Engineer: What is the target?

Analyst: A fibrillarin-like rRNA/tRNA 2'-O-methyltransferase from Cuniculiplasma, possibly just one domain. The site spans helices, strands and loops, mixing hydrophobic and charged side chains.

Engineer: The target sequence is: MFPKKFLNQNIRIIKGKIYTASNYRDSVYGERQLKMNGENYRLWDPKRSKLSAAIYNGFSGMPILEDSEILYLGASFGTTVSHISDLSPDGHIFAVEFSPEPFSGLLRLAEKRNNIYPVLSNARNPDRYSFFMERDPEIIYQDISQRDQISILFNNLDCFNHWQHAIFILKATSIDSSMKPSEILNEVTGLLKKRAGIHIISITDISNYHKGHFLLFLENTN

Our starting minibinder, 94 residues long, is: DVEDELMKRIFEILDEEDEDATEIIEELEELMEDFIEFFEFTEEEKEEIEEKFEIYMEGAEEDYEDGSDEIIILFLISFIVYIIKLHQRKVNRR

Structure prediction before any mutation:
């Protein structure tokens, strides 16, 4: 069930589907586009974007504003990054990717979109790239499917300790494929609750679009 | 605008089909030096940029099993893009 109005005005619902209003006309991943009154709207496909899937599944606390400072960990080819770029046209998105092939695609996206800062780096070691940001990000977004995704999250939250919100995409099956995703979620939430300064605002199960995945929405209480 | 032209220069170098990786690296390093000079960074800013560059480029060797020329090229491009956008942010703040 979608909220009647999103805080971010660039999220648009048209005939039950989510779009982002975009200043750019080029398709990023072959998504459908609508042109209405001189404005371009890009379909935000929940099968290609876990953040989109979360919105379809009831995530309503979207923290991204038109001028947000964002650290995005695990950018890949930049599918979700491109929609966040639409949501924050006056902001800055520092998109970290480890793998050279997806990173080459991310570079091409950043060539066309001025608010994307592509960073080839290992997200385990935020000291390598922390200087790219003149100030701590307001939002940390993590979509990394590694077994150690929790320690990666903590390293970045500790390094950028003035973060306000975090969107953590948990891939439960990457942590332990022998456990039920719900059991892994319980362990992860336990770990998060033990950390000072972290409050879990909400948890959205997105497994109907992305098997074994959850979106955890966090806030910094320090 | 000036940022778009500078970004085009980076990708023109990257897209040259017959250059070997060593030549691409040399061209990117020269481009980075030219941009730093063109943007009129102060001497203090230049020292900070050089320090950041060294920290960042260590990742190519320490975090990747082999610091291949392809990895080095991508690291260089990432840092040059950062320099361009850093300058644009400073100009736009005014």
């Amino acid at each position: 069930m979608f909220p009647k109005k999103f805080l971010n005005q660039n999220i648009r619902i048209i005939k039950g589907k989510i779009y982002t209003a975009s200043n750019y006309r080029d398709s990023v991943y072959g998504e459908r586009q609508l042109k209405m009154n001189g404005e371009n709207y890009r379909l935000w496909d929940p099968k290609r974007s876990k953040l989109s899937a979360a919105i379809y599944n009831g995530f309503s606390g979207m923290p991204i504003l038109e001028d947000s400072e964002i650290l995005y960990l695990g950018a890949s080819f930049g599918t979700t990054v491109s929609h966040i770029s639409d949501l924050s046209p006056d902001g800055h998105i520092f998109a970290v990717e480890f793998s050279p092939e997806p990173f080459s695609g991310l570079l091409r996206l950043a060539e066309k979109r001025n608010n994307i800062y592509p960073v080839l780096s290992n997200a385990r070691n935020p000291d390598r790239y922390s200087f790219f940001m003149e100030r701590d990000p307001e939002i940390i977004y993590q979509d990394i499917s590694q077994r150690d995704q929790i320690s990666i999250l903590f390293n970045n939250l500790d390094c950028f300790n003035h973060w306000q919100h975090a969107i953590f995409i948990l891939k439960a099956t990457s942590i332990d494929s022998s456990m039920k995703p719900s059991e892994i979620l319980n362990e992860v939430t336990g770990l998060l609750k033990k950390r000072a300064g972290i409050h879990i605002i909400s948890i959205t199960d997105i497994s109907n679009y992305h098997k074994g995945h959850f979106l955890l929405f966090l806030e910094n209480t320090n | 605008d000036v940022e778009d032209e500078l970004m085009k220069r980076i990708f023109e170098i990257l897209d040259e089909e017959d250059e070997d990786a060593t030549e691409i690296i040399e061209e990117l390093e020269e481009l980075m030096e030219d941009f730093i000079e063109f943007f009129e960074f102060t001497e203090e800013e230049k020292e900070e940029i050089e320090e950041k560059f060294e920290i960042y480029m260590e990742g190519a060797e320490e975090d990747y099993e082999d610091g291949s020329d392809e990895i080095i090229i991508l690291f260089l491009i990432s840092f040059i893009v950062y320099i361009i956008k850093l300058h644009q942010r400073k100009v736009n703040r005014r």

Analyst: All the structures and binding changes here are computed predictions, not measurements.

Engineer: One candidate has Glu3 to Leu, Leu14 to Gln and Gly59 to Met. The originals only graze target Asn114, Arg108 and Arg128, respectively. Would binding get stronger?

Analyst: No, it is predicted to weaken. Met59 packs against target Ser121 and Arg128, but binder Glu58 loses its salt bridge to that arginine and binder Asp63 loses neighboring contacts. Methionine may crowd this polar patch, though the other substitutions could contribute.

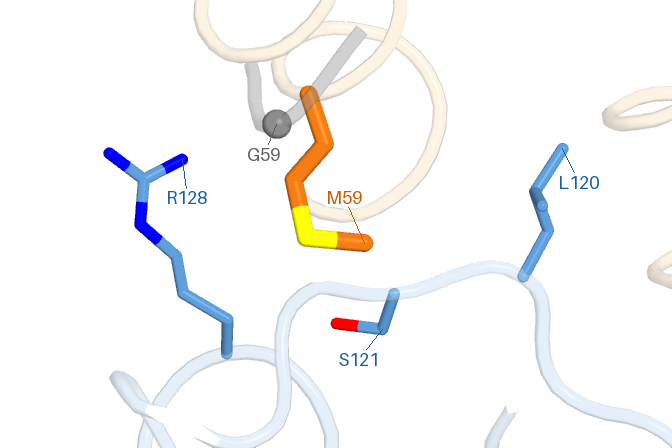
Gly59 to Met near target Ser121 and Arg128, with the old side chain gray, the new orange and target residues blue. Only one of the repeated predictions is pictured each time, with dashes for its possible hydrogen bonds; the discussion ignores those that don't recur across predictions.

Engineer: Take Gly59 to Ala, Phe75 to Leu and Lys85 to Asn. In helix 4, Phe75 touches target Leu120, while Lys85 touches target Tyr117 and hydrogen-bonds to the Asn114 backbone. Harmful or helpful?

Analyst: Helpful, by prediction, so this becomes the best design so far. Ala59 packs on target Arg128, and Leu75 and Asn85 keep the packing, although the hydrogen bond goes. Alanine may steady helix 3 while filling a small gap, but no substitution can be credited alone.

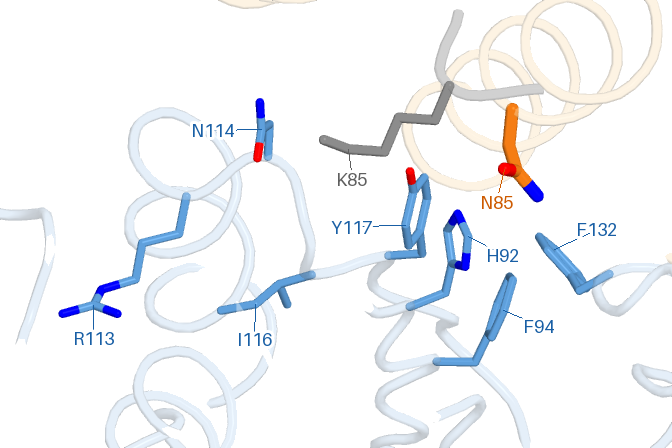
Lys85 to Asn beside target Asn114 and Tyr117.

Engineer: From there, try Glu3 to Lys, Asp15 to Ser and Tyr64 to His. Glu3 has no stable contact, and Asp15 pairs with target Arg108. Tyr64, in a loop, packs on target Phe98 and Leu120 and hydrogen-bonds to the Phe98 backbone. What happens to the interaction?

Analyst: It loosens in the model. Lys3 gains hydrogen bonds to the target backbone at Asn114 and Ile116, but Ser15 loses the salt bridge and His64 keeps only the Phe98 packing. Those losses probably outweigh the gain.

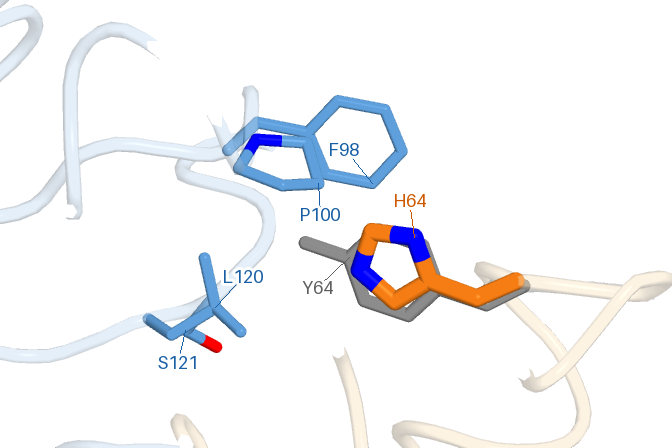
Tyr64 to His near target Phe98 and Leu120.

Engineer: Consider Leu86 to Ile with Arg89 to Glu. Leu86 brushes target Glu134. Arg89 touches it too and bonds with target Glu69 and His92, but lies near positively charged Arg135. Does complementarity improve?

Analyst: No, predicted binding is essentially unchanged, so neither is kept. Both new residues pack on target Glu134, and Glu89 pairs with Arg135 while giving up Glu69 and His92. It looks like an even trade.

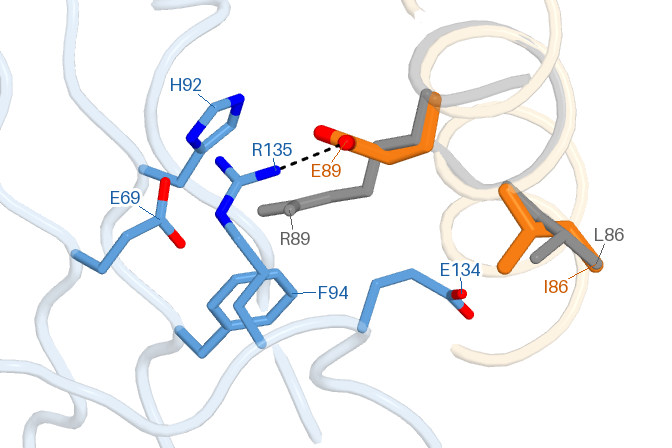
Arg89 to Glu and Leu86 to Ile near target Glu69, Glu134 and Arg135.

Engineer: Suppose the binder carries Phe11 to Ile, Leu14 to Phe and Tyr56 to Ile. Phe11, in helix 1, covers target Leu107, Arg108 and Glu111, and Leu14 skims Arg108. Tyr56 packs against target Phe131 and Phe132 and hydrogen-bonds to the Leu120 backbone. Would binding strengthen?

Analyst: No, it is expected to weaken sharply. Phe14 packs on target Arg108, but Ile11 reaches only Glu111, and Ile56 keeps the phenylalanine contacts without the hydrogen bond. Isoleucine likely lacks the reach of either ring, and it has no hydroxyl.

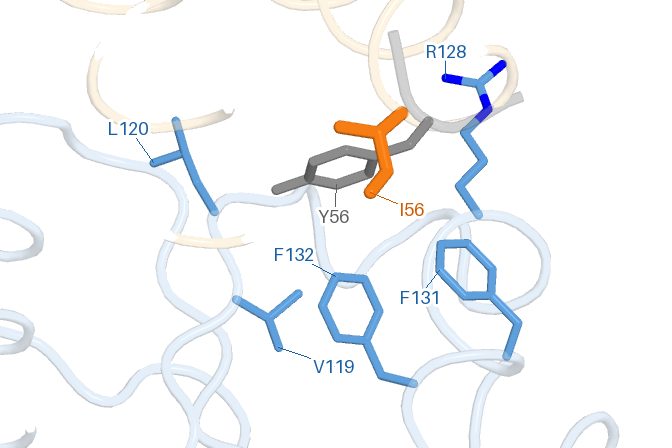
Tyr56 to Ile near target Leu120, Phe131 and Phe132.

Engineer: Is Phe11 to Lys with Lys52 to Tyr harmful or helpful? Phe11 lies on that same target helix, and Lys52 rests against target Phe131.

Analyst: Harmful, the prediction says. Tyr52 keeps its contact. Lys11 forms a salt bridge with target Glu111 but leaves Leu107 and Arg108, and binder Asp15 loses its pairing with Arg108. An exposed charge pair seems poor payment for lost hydrophobic packing.

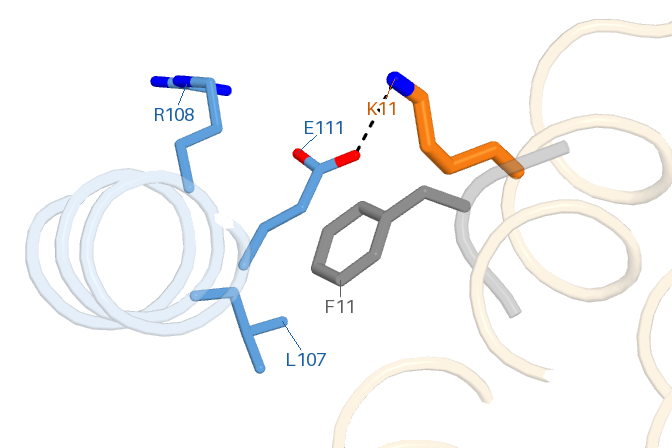
Phe11 to Lys beside target Leu107, Arg108 and Glu111.

Engineer: Say what Phe11 to Gln, Ala59 to Pro and Leu86 to Gln do. The originals meet the target's Leu107 patch, Arg128 and, faintly, Glu134.

Analyst: They greatly loosen the modelled interaction. Gln11 hardly reaches target Glu111, and binder Asp15 again loses its salt bridge. Gln86 stays marginal. Pro59 still touches target Arg128, but proline lacks a backbone amide hydrogen and may distort helix 3.

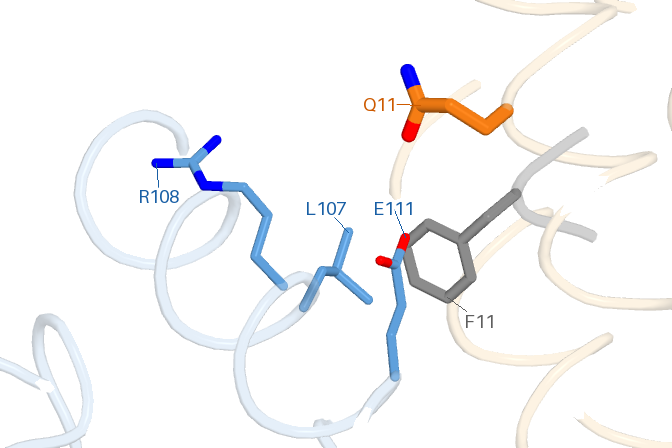
Phe11 to Gln beside target Leu107, Arg108 and Glu111.

Engineer: Does Ala59 to Tyr with Tyr64 to Val improve the fit? Ala59 sits against target Arg128, and Tyr64 against target Phe98 and Leu120.

Analyst: No, predicted binding is much worse. Tyr59 still meets target Arg128. Val64 touches target Phe98 and Pro100 but, like histidine, loses Leu120 and the backbone hydrogen bond. Tyrosine's length and hydroxyl probably matter at 64, and bulk at 59 may add to the cost.

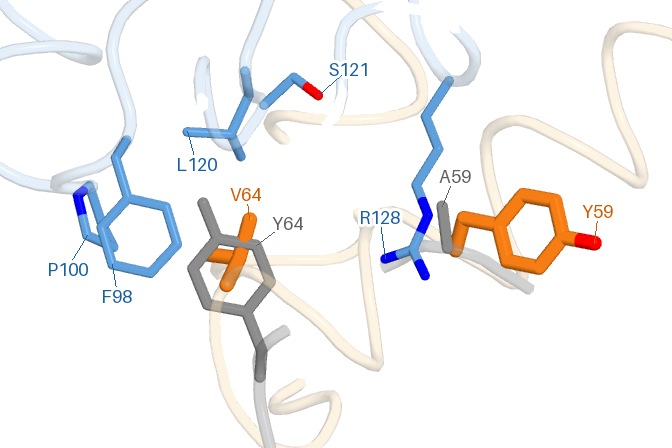
Tyr64 to Val and Ala59 to Tyr near target Phe98, Pro100 and Arg128.

Engineer: Would Lys52 to Arg, Ile71 to Leu and Tyr82 to Trp strengthen binding? Lys52 touches target Phe131, Ile71 target Pro100, and Tyr82 target Phe131 and Phe132.

Analyst: No, the model has it weakening. Arg52 keeps its contact, and Trp82 adds hydrogen bonds to both phenylalanines' backbones. However, Leu71 only skims target Pro100 and Leu120, and binder Tyr64 slips off Leu120. Looser packing there may be responsible.

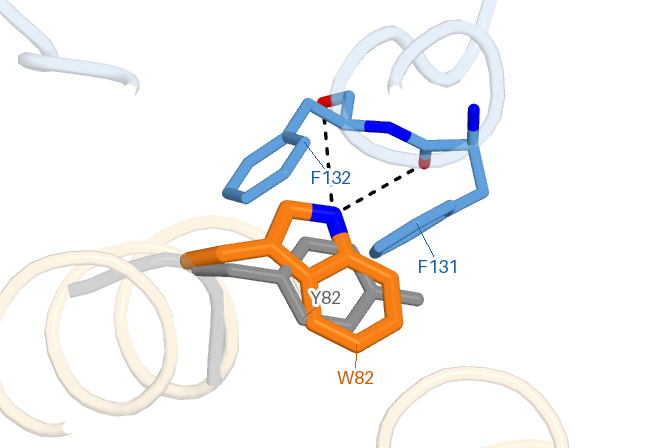
Tyr82 to Trp against target Phe131 and Phe132.

Engineer: Next are Tyr56 to His, Asp63 to Thr and Asn85 to Tyr. Tyr56 links the target's Leu120 backbone with Phe131 and Phe132, Asp63 touches target Phe98, and Asn85 target Tyr117. Harmful or helpful?

Analyst: Very harmful, as computed. Thr63 keeps its contact, and Tyr85 spreads across target His92, Phe94, Tyr117 and Glu134. Yet His56 retains only Phe132. Both replacements for Tyr56 lose the backbone hydrogen bond and accompany large drops, suggesting it is an anchor.

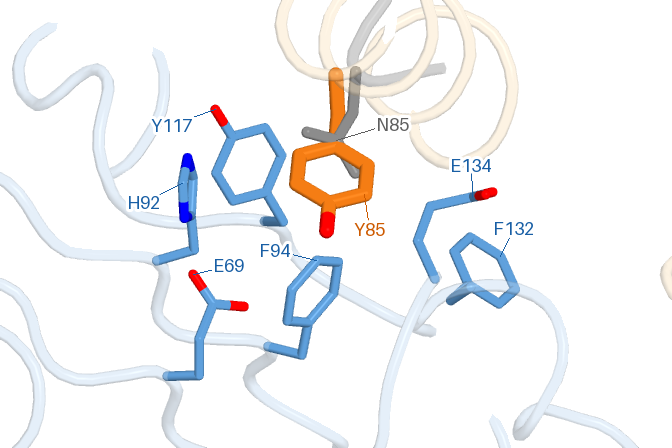
Asn85 to Tyr among target His92, Phe94, Tyr117 and Glu134.

Engineer: What does Val81 to Ile with Arg89 to Glu do? Val81 touches target Tyr117, and Arg89 bonds with target Glu69 and His92, close to Arg135.

Analyst: It tightens the predicted interaction, and both carry into the new best design so far. Ile81 packs on target Pro118, Glu89 pairs with target Arg135, and binder Ser78 hydrogen-bonds to the Pro118 backbone. Since Glu89 made little difference alongside Ile86, the larger Ile81 may be what helps, though it never appears alone.

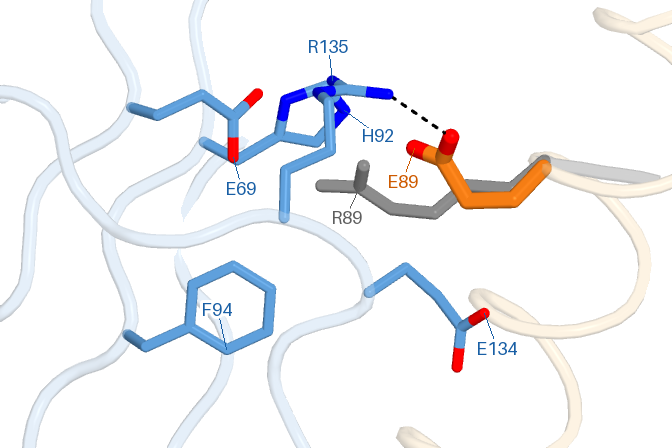
Arg89 to Glu among target Glu69, His92, Glu134 and Arg135.

Engineer: On that design, do Asp63 to Leu and Asp66 to Glu improve complementarity? Asp63 touches target Phe98, while Asp66, in a loop, has no lasting contact.

Analyst: No, modelled binding worsens. Leu63 keeps target Phe98 and adds Asn122, and Glu66 stays clear, so the contacts don't explain it. Perhaps removing a negative charge near target Arg128 costs something.

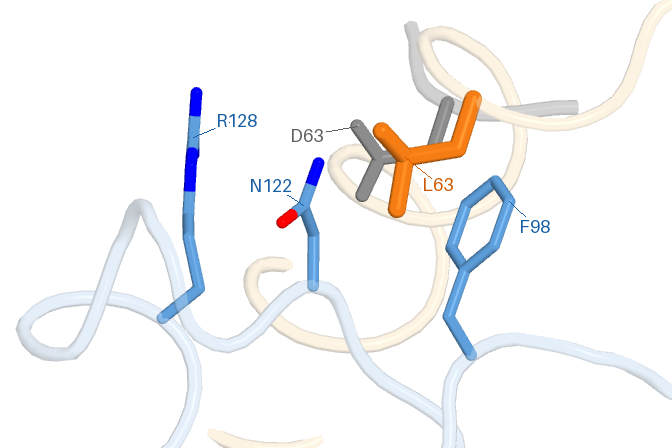
Asp63 to Leu near target Phe98, Asn122 and Arg128.

Engineer: Would binding strengthen with Asp34 to Glu and Gln88 to Ile? Asp34, in helix 2, makes no steady contact, and Gln88 grazes target Tyr117.

Analyst: No, it is expected to stay about the same, and neither is kept. Neither new residue engages the target, so these positions probably matter little.

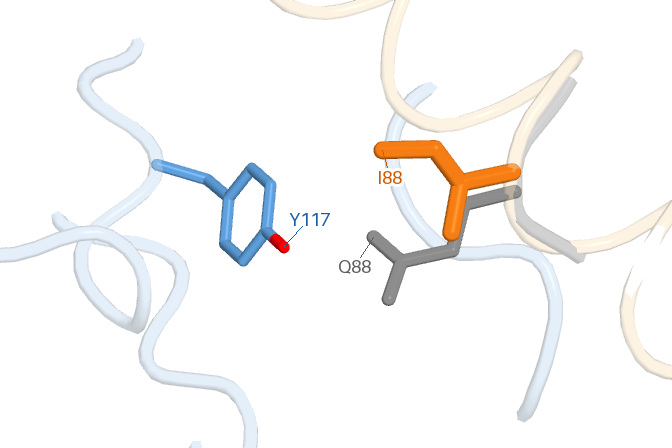
Gln88 to Ile near target Tyr117.

Engineer: Are Phe11 to Met, Ile71 to Thr and Ser78 to Lys harmful or helpful? Phe11 covers target Leu107, Ile71 meets target Pro100, and Ser78 bonds to the target's Pro118 backbone.

Analyst: Severely harmful in the prediction, which finds no reliable binding arrangement, so the new contacts are unknown. A long, charged lysine may not fit serine's snug spot, while the other substitutions could erode hydrophobic packing.

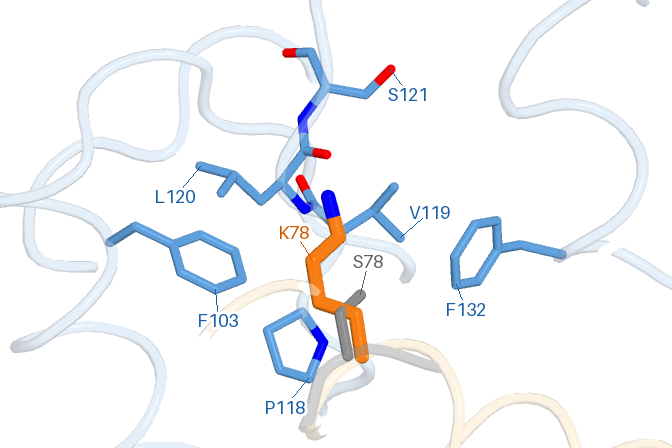
Ser78 to Lys, overlaid on the earlier design's pose, near target Phe103, Pro118 and Leu120.

Engineer: Say what Ile55 to Arg and Asp69 to Leu do. Ile55 just brushes target Arg128, and Asp69 has no stable partner.

Analyst: Nothing notable: the predicted interaction holds, and the best design so far stands. Neither new side chain settles on the target, which presumably explains the tolerance.

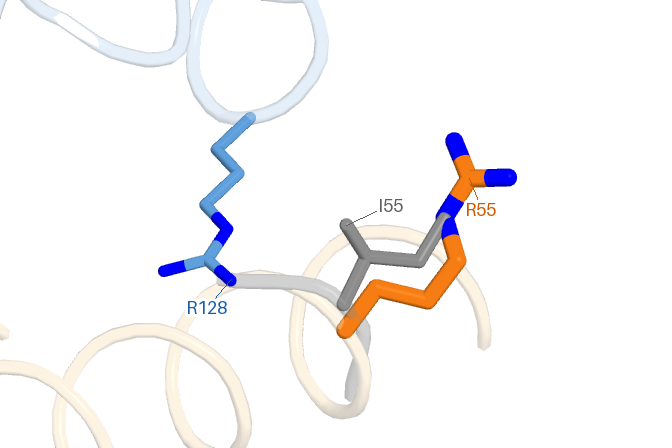
Ile55 to Arg near target Arg128.

Engineer: Do Lys52 to Glu, Glu62 to Val and Phe79 to Val improve the fit? Lys52 and Phe79 pack on target Phe131, and Glu62 pairs with target Arg128.

Analyst: No, computed binding is far worse, and the complex is too uncertain to read contacts from. Valine cannot form the salt bridge at 62 and offers less surface at 79, while Glu52 might repel target Glu134. Any of these could contribute.

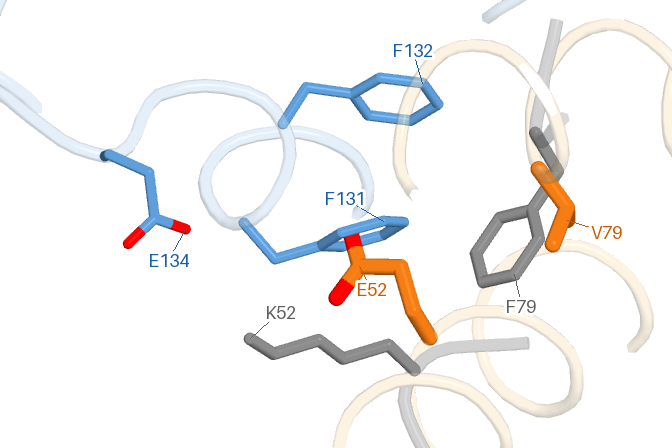
Lys52 to Glu and Phe79 to Val, overlaid on the earlier design's pose, near target Phe131, Phe132 and Glu134.

Engineer: Which design is best overall?

Analyst: The one with Gly59 to Ala, Phe75 to Leu, Val81 to Ile, Lys85 to Asn and Arg89 to Glu. It is predicted to bind better than the start, with a confidently modelled interface.

Its sequence is: DVEDELMKRIFEILDEEDEDATEIIEELEELMEDFIEFFEFTEEEKEEIEEKFEIYMEAAEEDYEDGSDEIIILLLISFIIYIINLHQEKVNRR

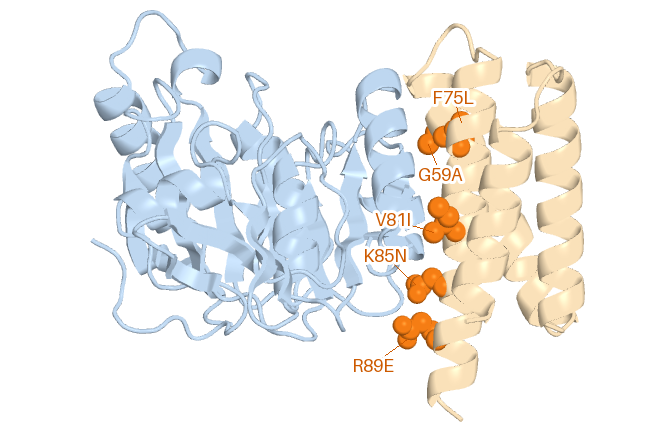
The whole final complex, target pale blue and binder pale orange, with side chains that differ from the start as orange spheres.

Engineer: So what does this target want from a binder?

Analyst: The predictions favor aromatic anchors: Phe11 over target Leu107, and Tyr56 and Tyr64, which combine packing with hydrogen bonds to the target backbone. Helix 4 supplies hydrophobic Ile71, Leu74, Leu75, Ile77 and Ile81 along target Pro100, Phe103, Leu107, Pro118 and Leu120, with Phe79 and Tyr82 against target Phe131. Small residues appear to suit binder positions 59 and 78.

Around that core, they favor keeping binder Asp15, Glu62 and Glu89 opposite target Arg108, Arg128 and Arg135, with Asp63 left acidic. They disfavor replacing the anchors, putting bulk or proline at 59, or placing lysine at 78. Because substitutions come in groups, these individual preferences are inferences, but extra contacts elsewhere never make up for a lost anchor in these predictions.